A binder for this site on the terminase small subunit from Mycobacteriaceae has to satisfy two kinds of chemistry at once. The largely helical surface mixes hydrophobic side chains, which are favorable to bury, with charged and polar groups, which are costly to strip of water unless they receive new partners. The binder examined here is a nanobody.

The target sequence is: MPTKPRGLKAAGTRLWETVNDEFDLDNEPHKLEVLTHACRVSDAVAKLERAAAKEPLTAKGSTGQLVIHPLIGEVRAQRALLAQLIARLNFEGQEAD

The starting nanobody is: QVQLQESGGGLVQAGGSLRLSCTTSGFTSRTLIYSWFRQAPGEEREFVGEIGYTGRLTRYADSVKGRFTISRDNAKNTFYLQMNSLKTEDTAVYYCARGGIYVPNPLTNPDVPWGQGTQVTVSS

Predicted structure:
């Protein structure tokens, strides 16, 4: 079991444990670095999701136009980043050498 | 379109056992995580437990550890909640949800699909 990075909160810890219990990364330090980043983004997503859940989906922009609430937009961006980081771990396809 | 269907709820006496099933449709993946949640009247939906693709990862709420067990049958696209030593406090509607390793909390992500729920009633 690789050593869990310091400072992860509940969501990041959950992701770390899930990946290392379901997949073997012991000898893949490059993937462990990507996973560390993904775990920190997962914590950020969780925090932003809690904040965004208390807001309307849209708000007025500086010119009065209807825009996506800033927190909701940021959640979307961080979810996309998290998905990209997880895709780099390539859990679905690589044959062991 | 993903659909989840819970079944197996009912009335049971305290100390008894019950097994819930959640049958899923749609695509499976090694990154999917399936969860059980429950909601008692007048309360918010709360986490019960979850299971990963291989079944090696399981997590449980402290209130159910040692009494509830989650398992899955990937060939049948079904996962289970075995509830033993039931208490009246376990009375709730039980829901299954499909998240993933990139979904930190199913409760705060509107894209997470949920089942319709199954009622469990534990009588004293």
């Amino acid at each position: 079991m690789p050593t869990k990075p310091r400072g992860l909160k509940a969501a990041g810890t959950r992701l770390w444990e899930t990946v290392n219990d379901e997949f073997d990364l012991d000898n893949e330090p490059h993937k462990l670095e990507v996973l560390t980043h993904a775990c920190r983004v997962s914590d950020a997503v969780a925090k932003l999701e809690r904040a965004a859940a208390k807001e309307p989906l849209t708000a007025k922009g500086s010119t009065g136009q209807l825009v996506i609430h800033p927190l909701i937009g940021e959640v979307r961006a961080q979810r996309a980043l998290l998905a990209q980081l997880i895709a780099r771990l390539n859990f679905e396809g690589q044959e062991a050498d | 379109q993903v659909q989840l269907q819970e079944s197996g709820g009912g009335l049971v006496q305290a100390g008894g056992s019950l097994r819930l099933s959640c049958t899923t449709s749609g695509f499976t993946s090694r990154t999917l995580i399936y969860s059980w949640f429950r909601q008692a009247p007048g309360e918010e939906r709360e986490f019960v437990g979850e299971i990963g693709y291989t079944g090696r990862l399981t997590r449980y709420a402290d209130s159910v550890k040692g009494r509830f067990t989650i398992s899955r049958d990937n060939a049948k696209n079904t996962f289970y909640l075995q509830m033993n030593s039931l208490k009246t406090e376990d009375t709730a509607v039980y829901y299954c949800a499909r998240g993933g390793i990139y979904v930190p909390n199913p409760l705060t992500n509107p894209d997470v699909p949920w089942g319709q729920g199954t009622q469990v009633t534990v009588s004293s």

Residues are numbered sequentially along each chain, without an antibody numbering scheme. All structures, and all verdicts on whether an edit helps, harms or preserves binding, are computed rather than measured.

In the starting model, the nanobody's CDR1 lies against target F23 and F91, while CDR2 follows the target helix from R14 to E22. CDR3 reaches from a hydrophobic patch around target L15 and I86 across to V45 and E49.

The first mutant, I101→P in CDR3, is inferior to the starting design by the score. The isoleucine packs against target L15, T18, I86 and F91, whereas the proline mutant cannot be placed reliably on the target. Proline offers less hydrophobic reach and restricts the backbone, either of which could explain the loss. I101 stays.

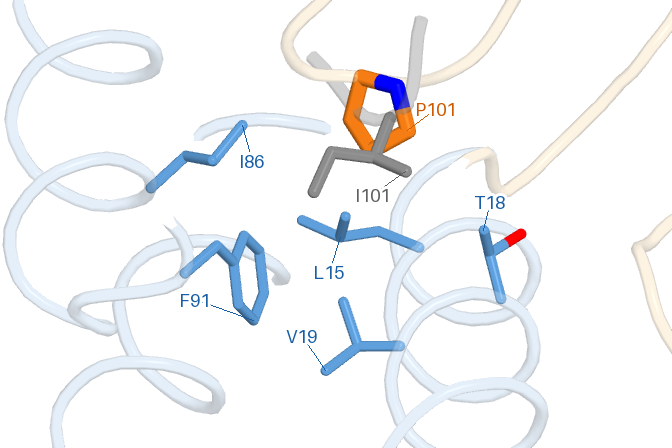
Binder edit I101→P, with the old side chain in gray, the new one in orange, and target L15, T18, V19, I86 and F91 in blue. Dashes in these pictures mark polar contacts in a single prediction; the description keeps to bonds found in a majority of the models.

G52→Y, in CDR2, also proves inferior. The glycine only grazes target E22, and with tyrosine the model finds no dependable binding arrangement. A large ring probably does not fit where the loop approaches the helix, so glycine is retained.

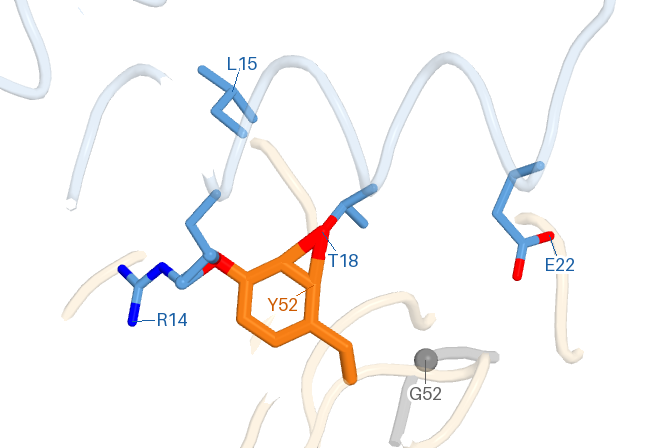
Binder edit G52→Y near target R14, L15, T18 and E22.

With L57→H, in the same loop, the mutant is far superior by the score. Leucine simply rests on target T18 and D21. Histidine keeps that packing, hydrogen bonds to both residues, and adds packing and a backbone hydrogen bond with target E22. Binder R56 also gains a backbone hydrogen bond to E22, although binder R59 loses its salt bridge to target E17. The imidazole ring likely suits this polar stretch because it can pair with the hydroxyl and carboxylate groups that it covers. This mutant becomes the best design so far.

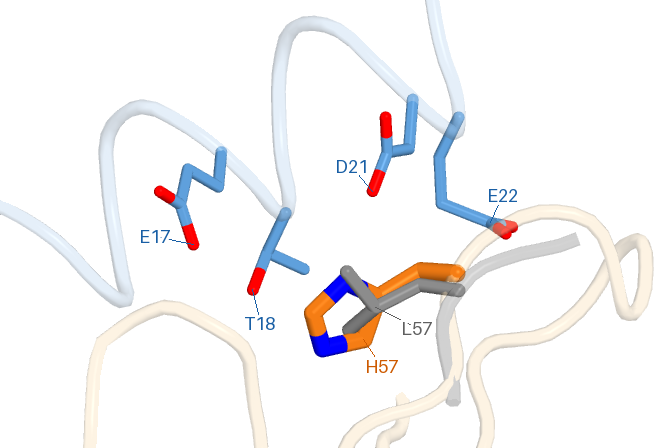
Binder edit L57→H beside target E17, T18, D21 and E22.

The CDR3 edit Y102→F gives a mutant inferior to the best design so far. Tyrosine lies on target L82 and I86, while phenylalanine settles against L15, I86 and F91. Nearby, binder I101 loses target F91, binder V103 loses its backbone hydrogen bond to target R14, and binder P104 leaves target V45. Removing the hydroxyl appears to let the ring relocate at its neighbors' expense, and the edit is dropped.

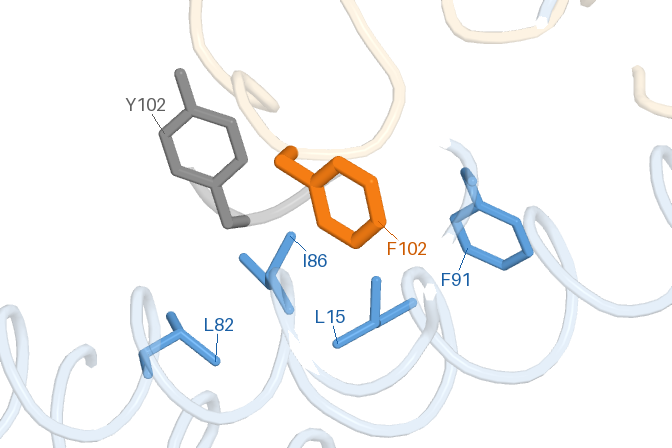
Binder edit Y102→F among target L15, L82, I86 and F91.

Combining G52→H and H57→Y in CDR2 produces a far inferior mutant. Before the edits, G52 sits just within reach of target E22, and H57 hydrogen bonds to target T18, D21 and E22. Afterward, no trustworthy placement emerges. Crowding at position 52 would agree with the earlier tyrosine result, but its cost cannot be separated here from that of replacing H57.

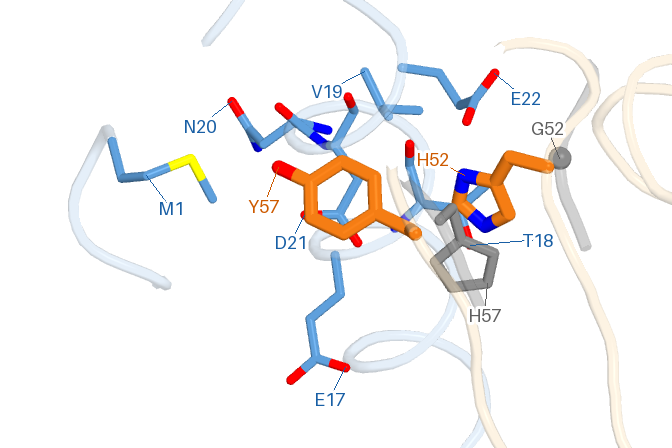
Binder edits G52→H and H57→Y, laid onto the earlier design's pose, near target residues including T18, D21 and E22.

A mutant carrying P104→V and N109→D, both in CDR3, is superior by the score. Proline contacts target V45 and L82, whereas valine lies along target S42, V45 and A46. Binder residue 109 stays peripheral, with asparagine brushing target E49 and R79 and aspartate only R79. Binder I101 meanwhile trades target L15 and F91 for V19. Valine may fit the helix face better, and aspartate may benefit from the arginine's positive charge, but neither edit can be credited alone. Both are carried forward.

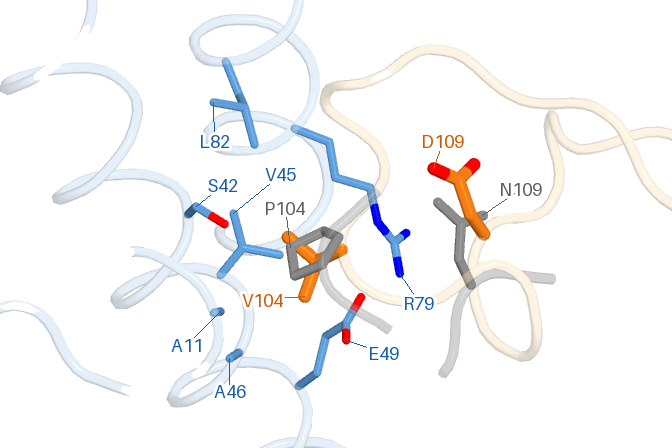
Binder edits P104→V and N109→D with target residues including S42, V45, A46, E49 and R79.

T54→I in CDR2, together with V103→W in CDR3, is far inferior. Isoleucine keeps the backbone hydrogen bond and packing with target E22 and reaches F23, but lacks the hydroxyl through which threonine bonds to E22. At binder position 103, a backbone hydrogen bond to target R14 gives way to tryptophan packing on R14, L15 and T18. The nanobody shifts, and its R56 loses hydrogen bonds to the target backbone at D21 and E22. The lost polar bonds, the added bulk or both could be responsible.

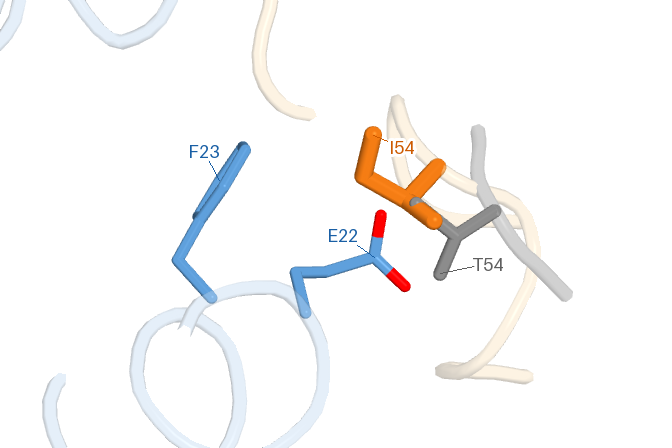
Binder edit T54→I beside target E22 and F23.

By the score, the pairing of Y53→N in CDR2 with P110→E in CDR3 is likewise far inferior. Residue 53 keeps its backbone hydrogen bond to target E22, and residue 110 exchanges a glancing contact with target R79 for one with R76. The nanobody as a whole moves, however, separating its R30 from target F23 and its I101 from target T18. The local contacts explain little, though the tyrosine or proline may help hold its loop in shape.

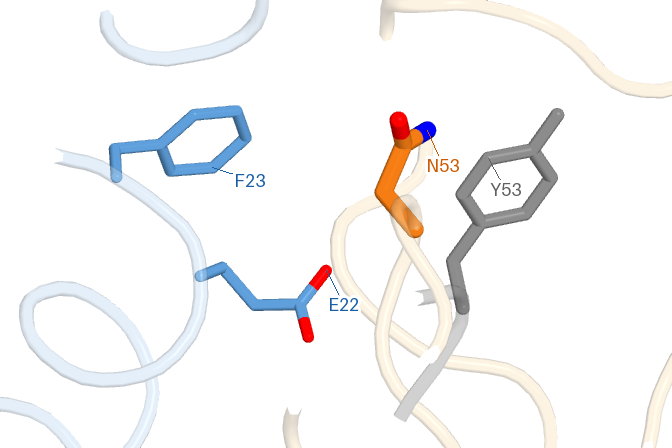
Binder edit Y53→N near target E22 and F23.

The mutant with R30→I in CDR1 and E50→A in CDR2 scores as far inferior. The edits remove an arginine that rests on target F23 and a glutamate that forms a salt bridge with target R14. The resulting complex is too uncertain for new contacts to be read, and either loss might contribute.

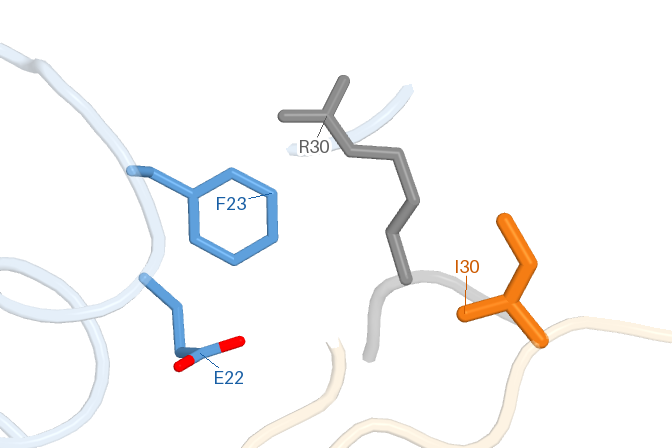
Binder edit R30→I, laid onto the earlier design's pose, beside target E22 and F23.

Y102→L leaves the design inferior by the score. Leucine touches the same target residues as tyrosine now does, L82, A83 and I86, while binder I101 swaps target T18 for F91. These contacts do not readily account for the result. Since phenylalanine also falls short, the position seems to prefer the ring and hydroxyl together, and Y102 remains.

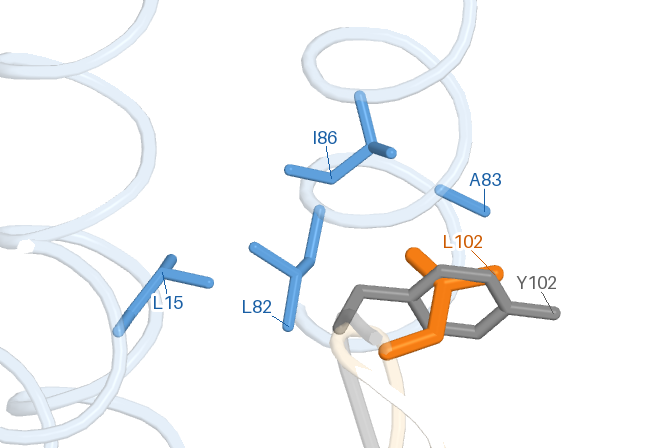
Binder edit Y102→L among target L15, L82, A83 and I86.

Made on its own, H57→Y is inferior to the best design so far. Tyrosine preserves the packing on target T18, D21 and E22 and the backbone hydrogen bond to E22, but the hydrogen bond to D21 disappears. Binder R59 also comes away from target R14. This suggests that histidine's value lies in the placement of its polar atoms, which a longer aromatic side chain does not reproduce.

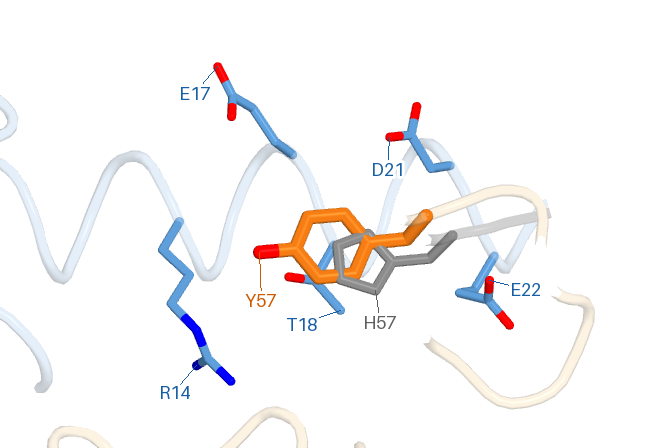
Binder edit H57→Y against target R14, E17, T18, D21 and E22.

The CDR3 edits G99→Y and T108→L together yield a superior mutant. Residue 99 has no persistent target contact in either form. At position 108, threonine's hydrogen bond to target E49 is replaced by leucine packing on that residue, while the backbone hydrogen bond to target R79 survives. Binder T31 also gains contact with target I86. Leucine may cover the nonpolar part of the glutamate, and tyrosine may stiffen the loop, but their shares are unresolved. Both enter the best design so far.

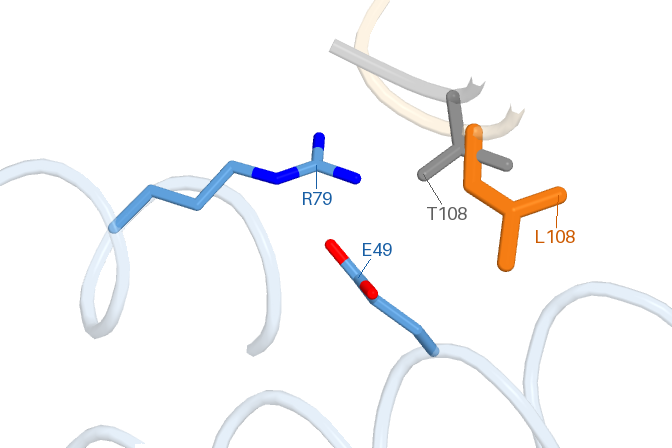
Binder edit T108→L beside target E49 and R79.

The next mutant, V104→A, is inferior by the score. Alanine still meets target V45 and A46 but no longer reaches S42, and binder D109 ends up near the like charge of target E49. Valine's branched side chain probably fills this surface more completely, and it is kept.

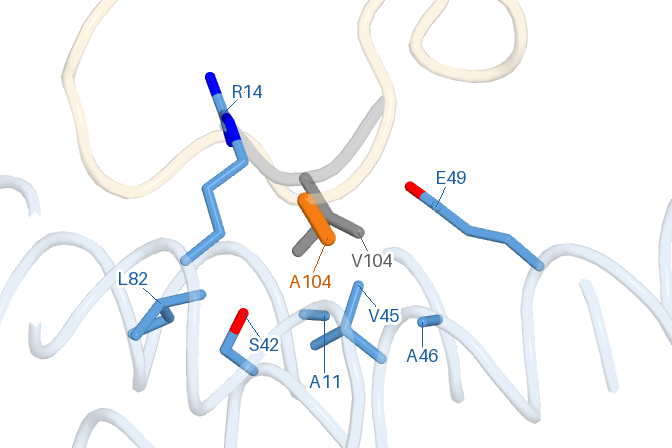
Binder edit V104→A with target residues including S42, V45, A46 and E49.

L32→T, in CDR1, leaves the score essentially unchanged. Neither side chain engages the target consistently, which plausibly explains the tolerance for a smaller, more polar residue. The edit is not adopted.

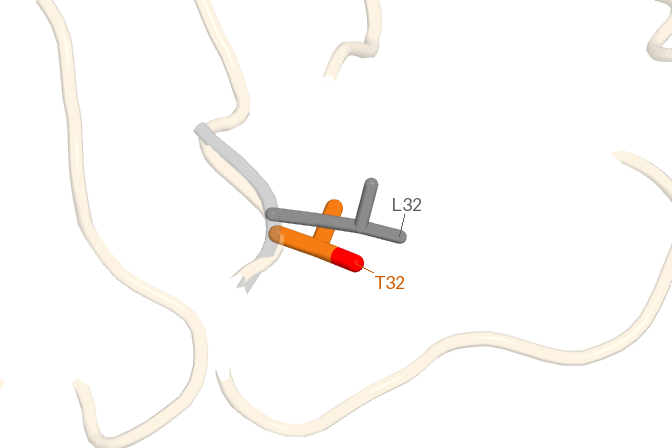
Binder edit L32→T, with no target residue close enough to be drawn.

F27→L in CDR1 and E50→H in CDR2 give a mutant about level with the best design so far. Residue 27 makes no lasting contact before or after. In this background, binder E50 only skims target T18, without its earlier salt bridge to target R14, and histidine makes no regular contact. There appears to be little at the interface for these edits to disturb, and neither is kept.

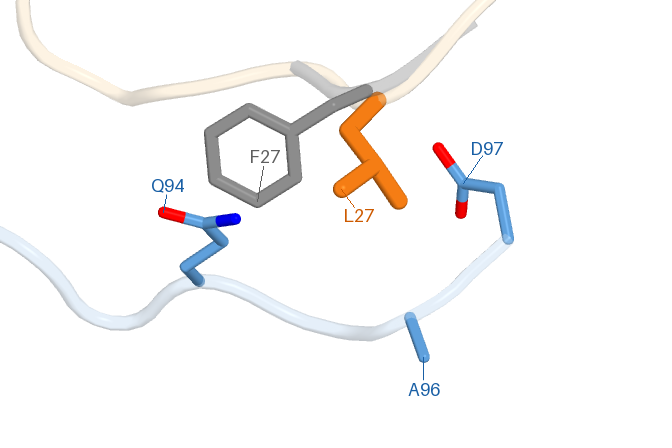
Binder edit F27→L near target Q94, A96 and D97.

When H57→Y is paired with I101→F, the mutant is inferior. Tyrosine extends to target E17 but forfeits histidine's hydrogen bonds to T18 and D21. Phenylalanine retains isoleucine's contacts with target T18, V19 and I86, and adds L15, F23, F91 and a backbone hydrogen bond to R14. Broader contact thus does not guarantee stronger predicted binding. Because H57→Y is unfavorable alone, the effect of phenylalanine itself remains open.

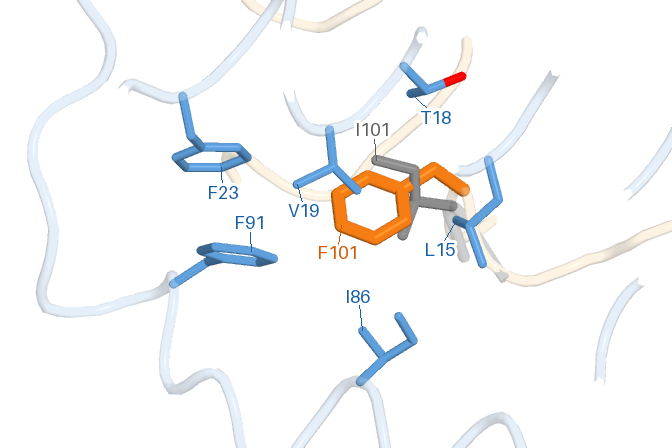
Binder edit I101→F among target L15, T18, V19, F23, I86 and F91.

The CDR1 mutant T28→H is comparable by the score to the best design so far. Threonine lightly touches the target's acidic tail at E95, A96 and D97, whereas histidine has no stable partner. Binder T31 gains a hydrogen bond to target E92 without evident benefit. The tail contact seems to contribute little, and T28 stays.

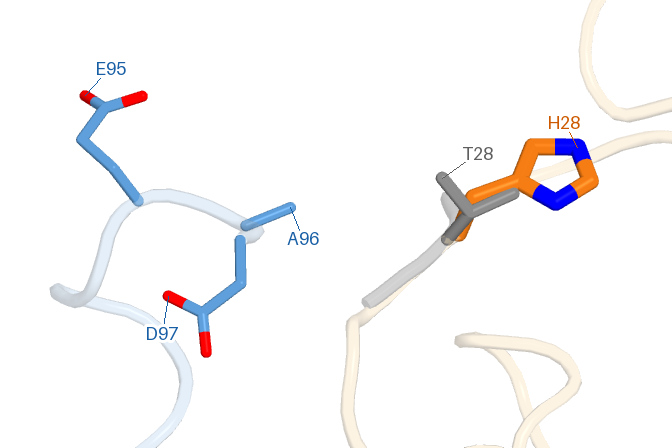
Binder edit T28→H near target E95, A96 and D97.

R30→T, combined with the reversion H57→L, scores as inferior. Threonine gives up arginine's contact with target F23. Leucine lies on target E17, T18 and D21 but lacks histidine's hydrogen bonds, and a restored salt bridge between binder E50 and target R14 does not make up the deficit. The result agrees with a preference for histidine at position 57, although the part played by position 30 is not isolated.

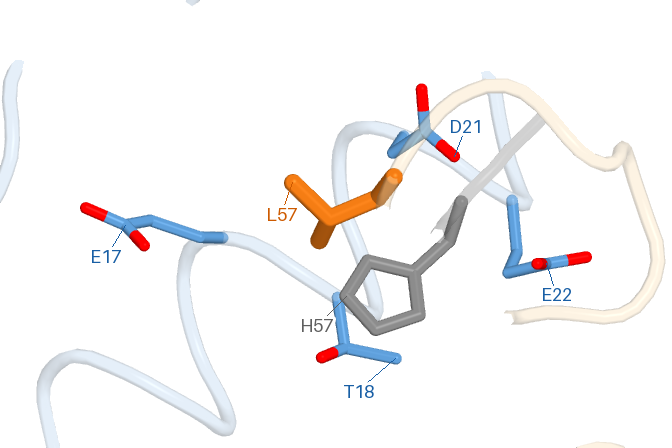
Binder edit H57→L beside target E17, T18, D21 and E22.

With Y34→G in CDR1, the score is about the same. Neither residue holds a contact with the target, and although binder T31 loses its packing on target I86, that contact appears dispensable. The edit is not carried forward.

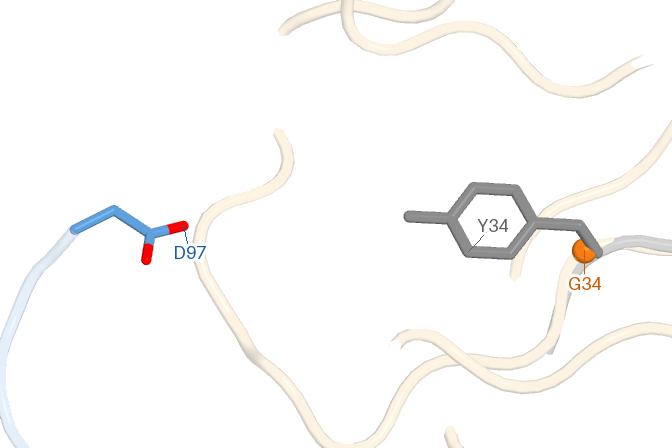
Binder edit Y34→G with target D97.

The best design overall carries L57→H, G99→Y, P104→V, T108→L and N109→D. It is far superior to the start by the score, and its interface is predicted with confidence.

Its sequence is: QVQLQESGGGLVQAGGSLRLSCTTSGFTSRTLIYSWFRQAPGEEREFVGEIGYTGRHTRYADSVKGRFTISRDNAKNTFYLQMNSLKTEDTAVYYCARYGIYVVNPLLDPDVPWGQGTQVTVSS

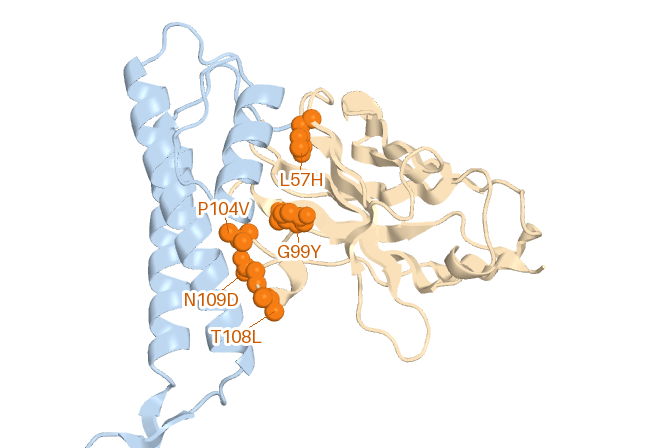
The whole final complex, with the target in pale blue, the binder in pale orange, and side chains that differ from the start as orange spheres.

The predictions favor a binder that meets target T18, D21 and E22 with well-placed hydrogen bonds. The clearest preference is for histidine at binder position 57, over both leucine and tyrosine. Around it, the hydroxyl of binder T54 and the backbone of CDR2 converge on target E22, with glycine at binder position 52 probably allowing the close approach.

On the hydrophobic surface, the favored binder places isoleucine at 101 against target T18, V19 and I86, tyrosine at 102 against target L82, A83 and I86, and valine at 104 against target S42, V45 and A46. At the edges, binder R30 and T31 cover target F23, binder L108 lies on target E49, and binder D109 forms a salt bridge with target R79 in the final model, although no mutant isolates these contributions.

The predictions disfavor bulk at binder position 52, proline at 101, phenylalanine or leucine at 102, and alanine at 104, and they counsel caution over trading the polar contacts of CDR2 for extra packing. Binder positions 27, 28, 32 and 34, which scarcely engage the target, tolerate the edits tried but offer no predicted gain in binding.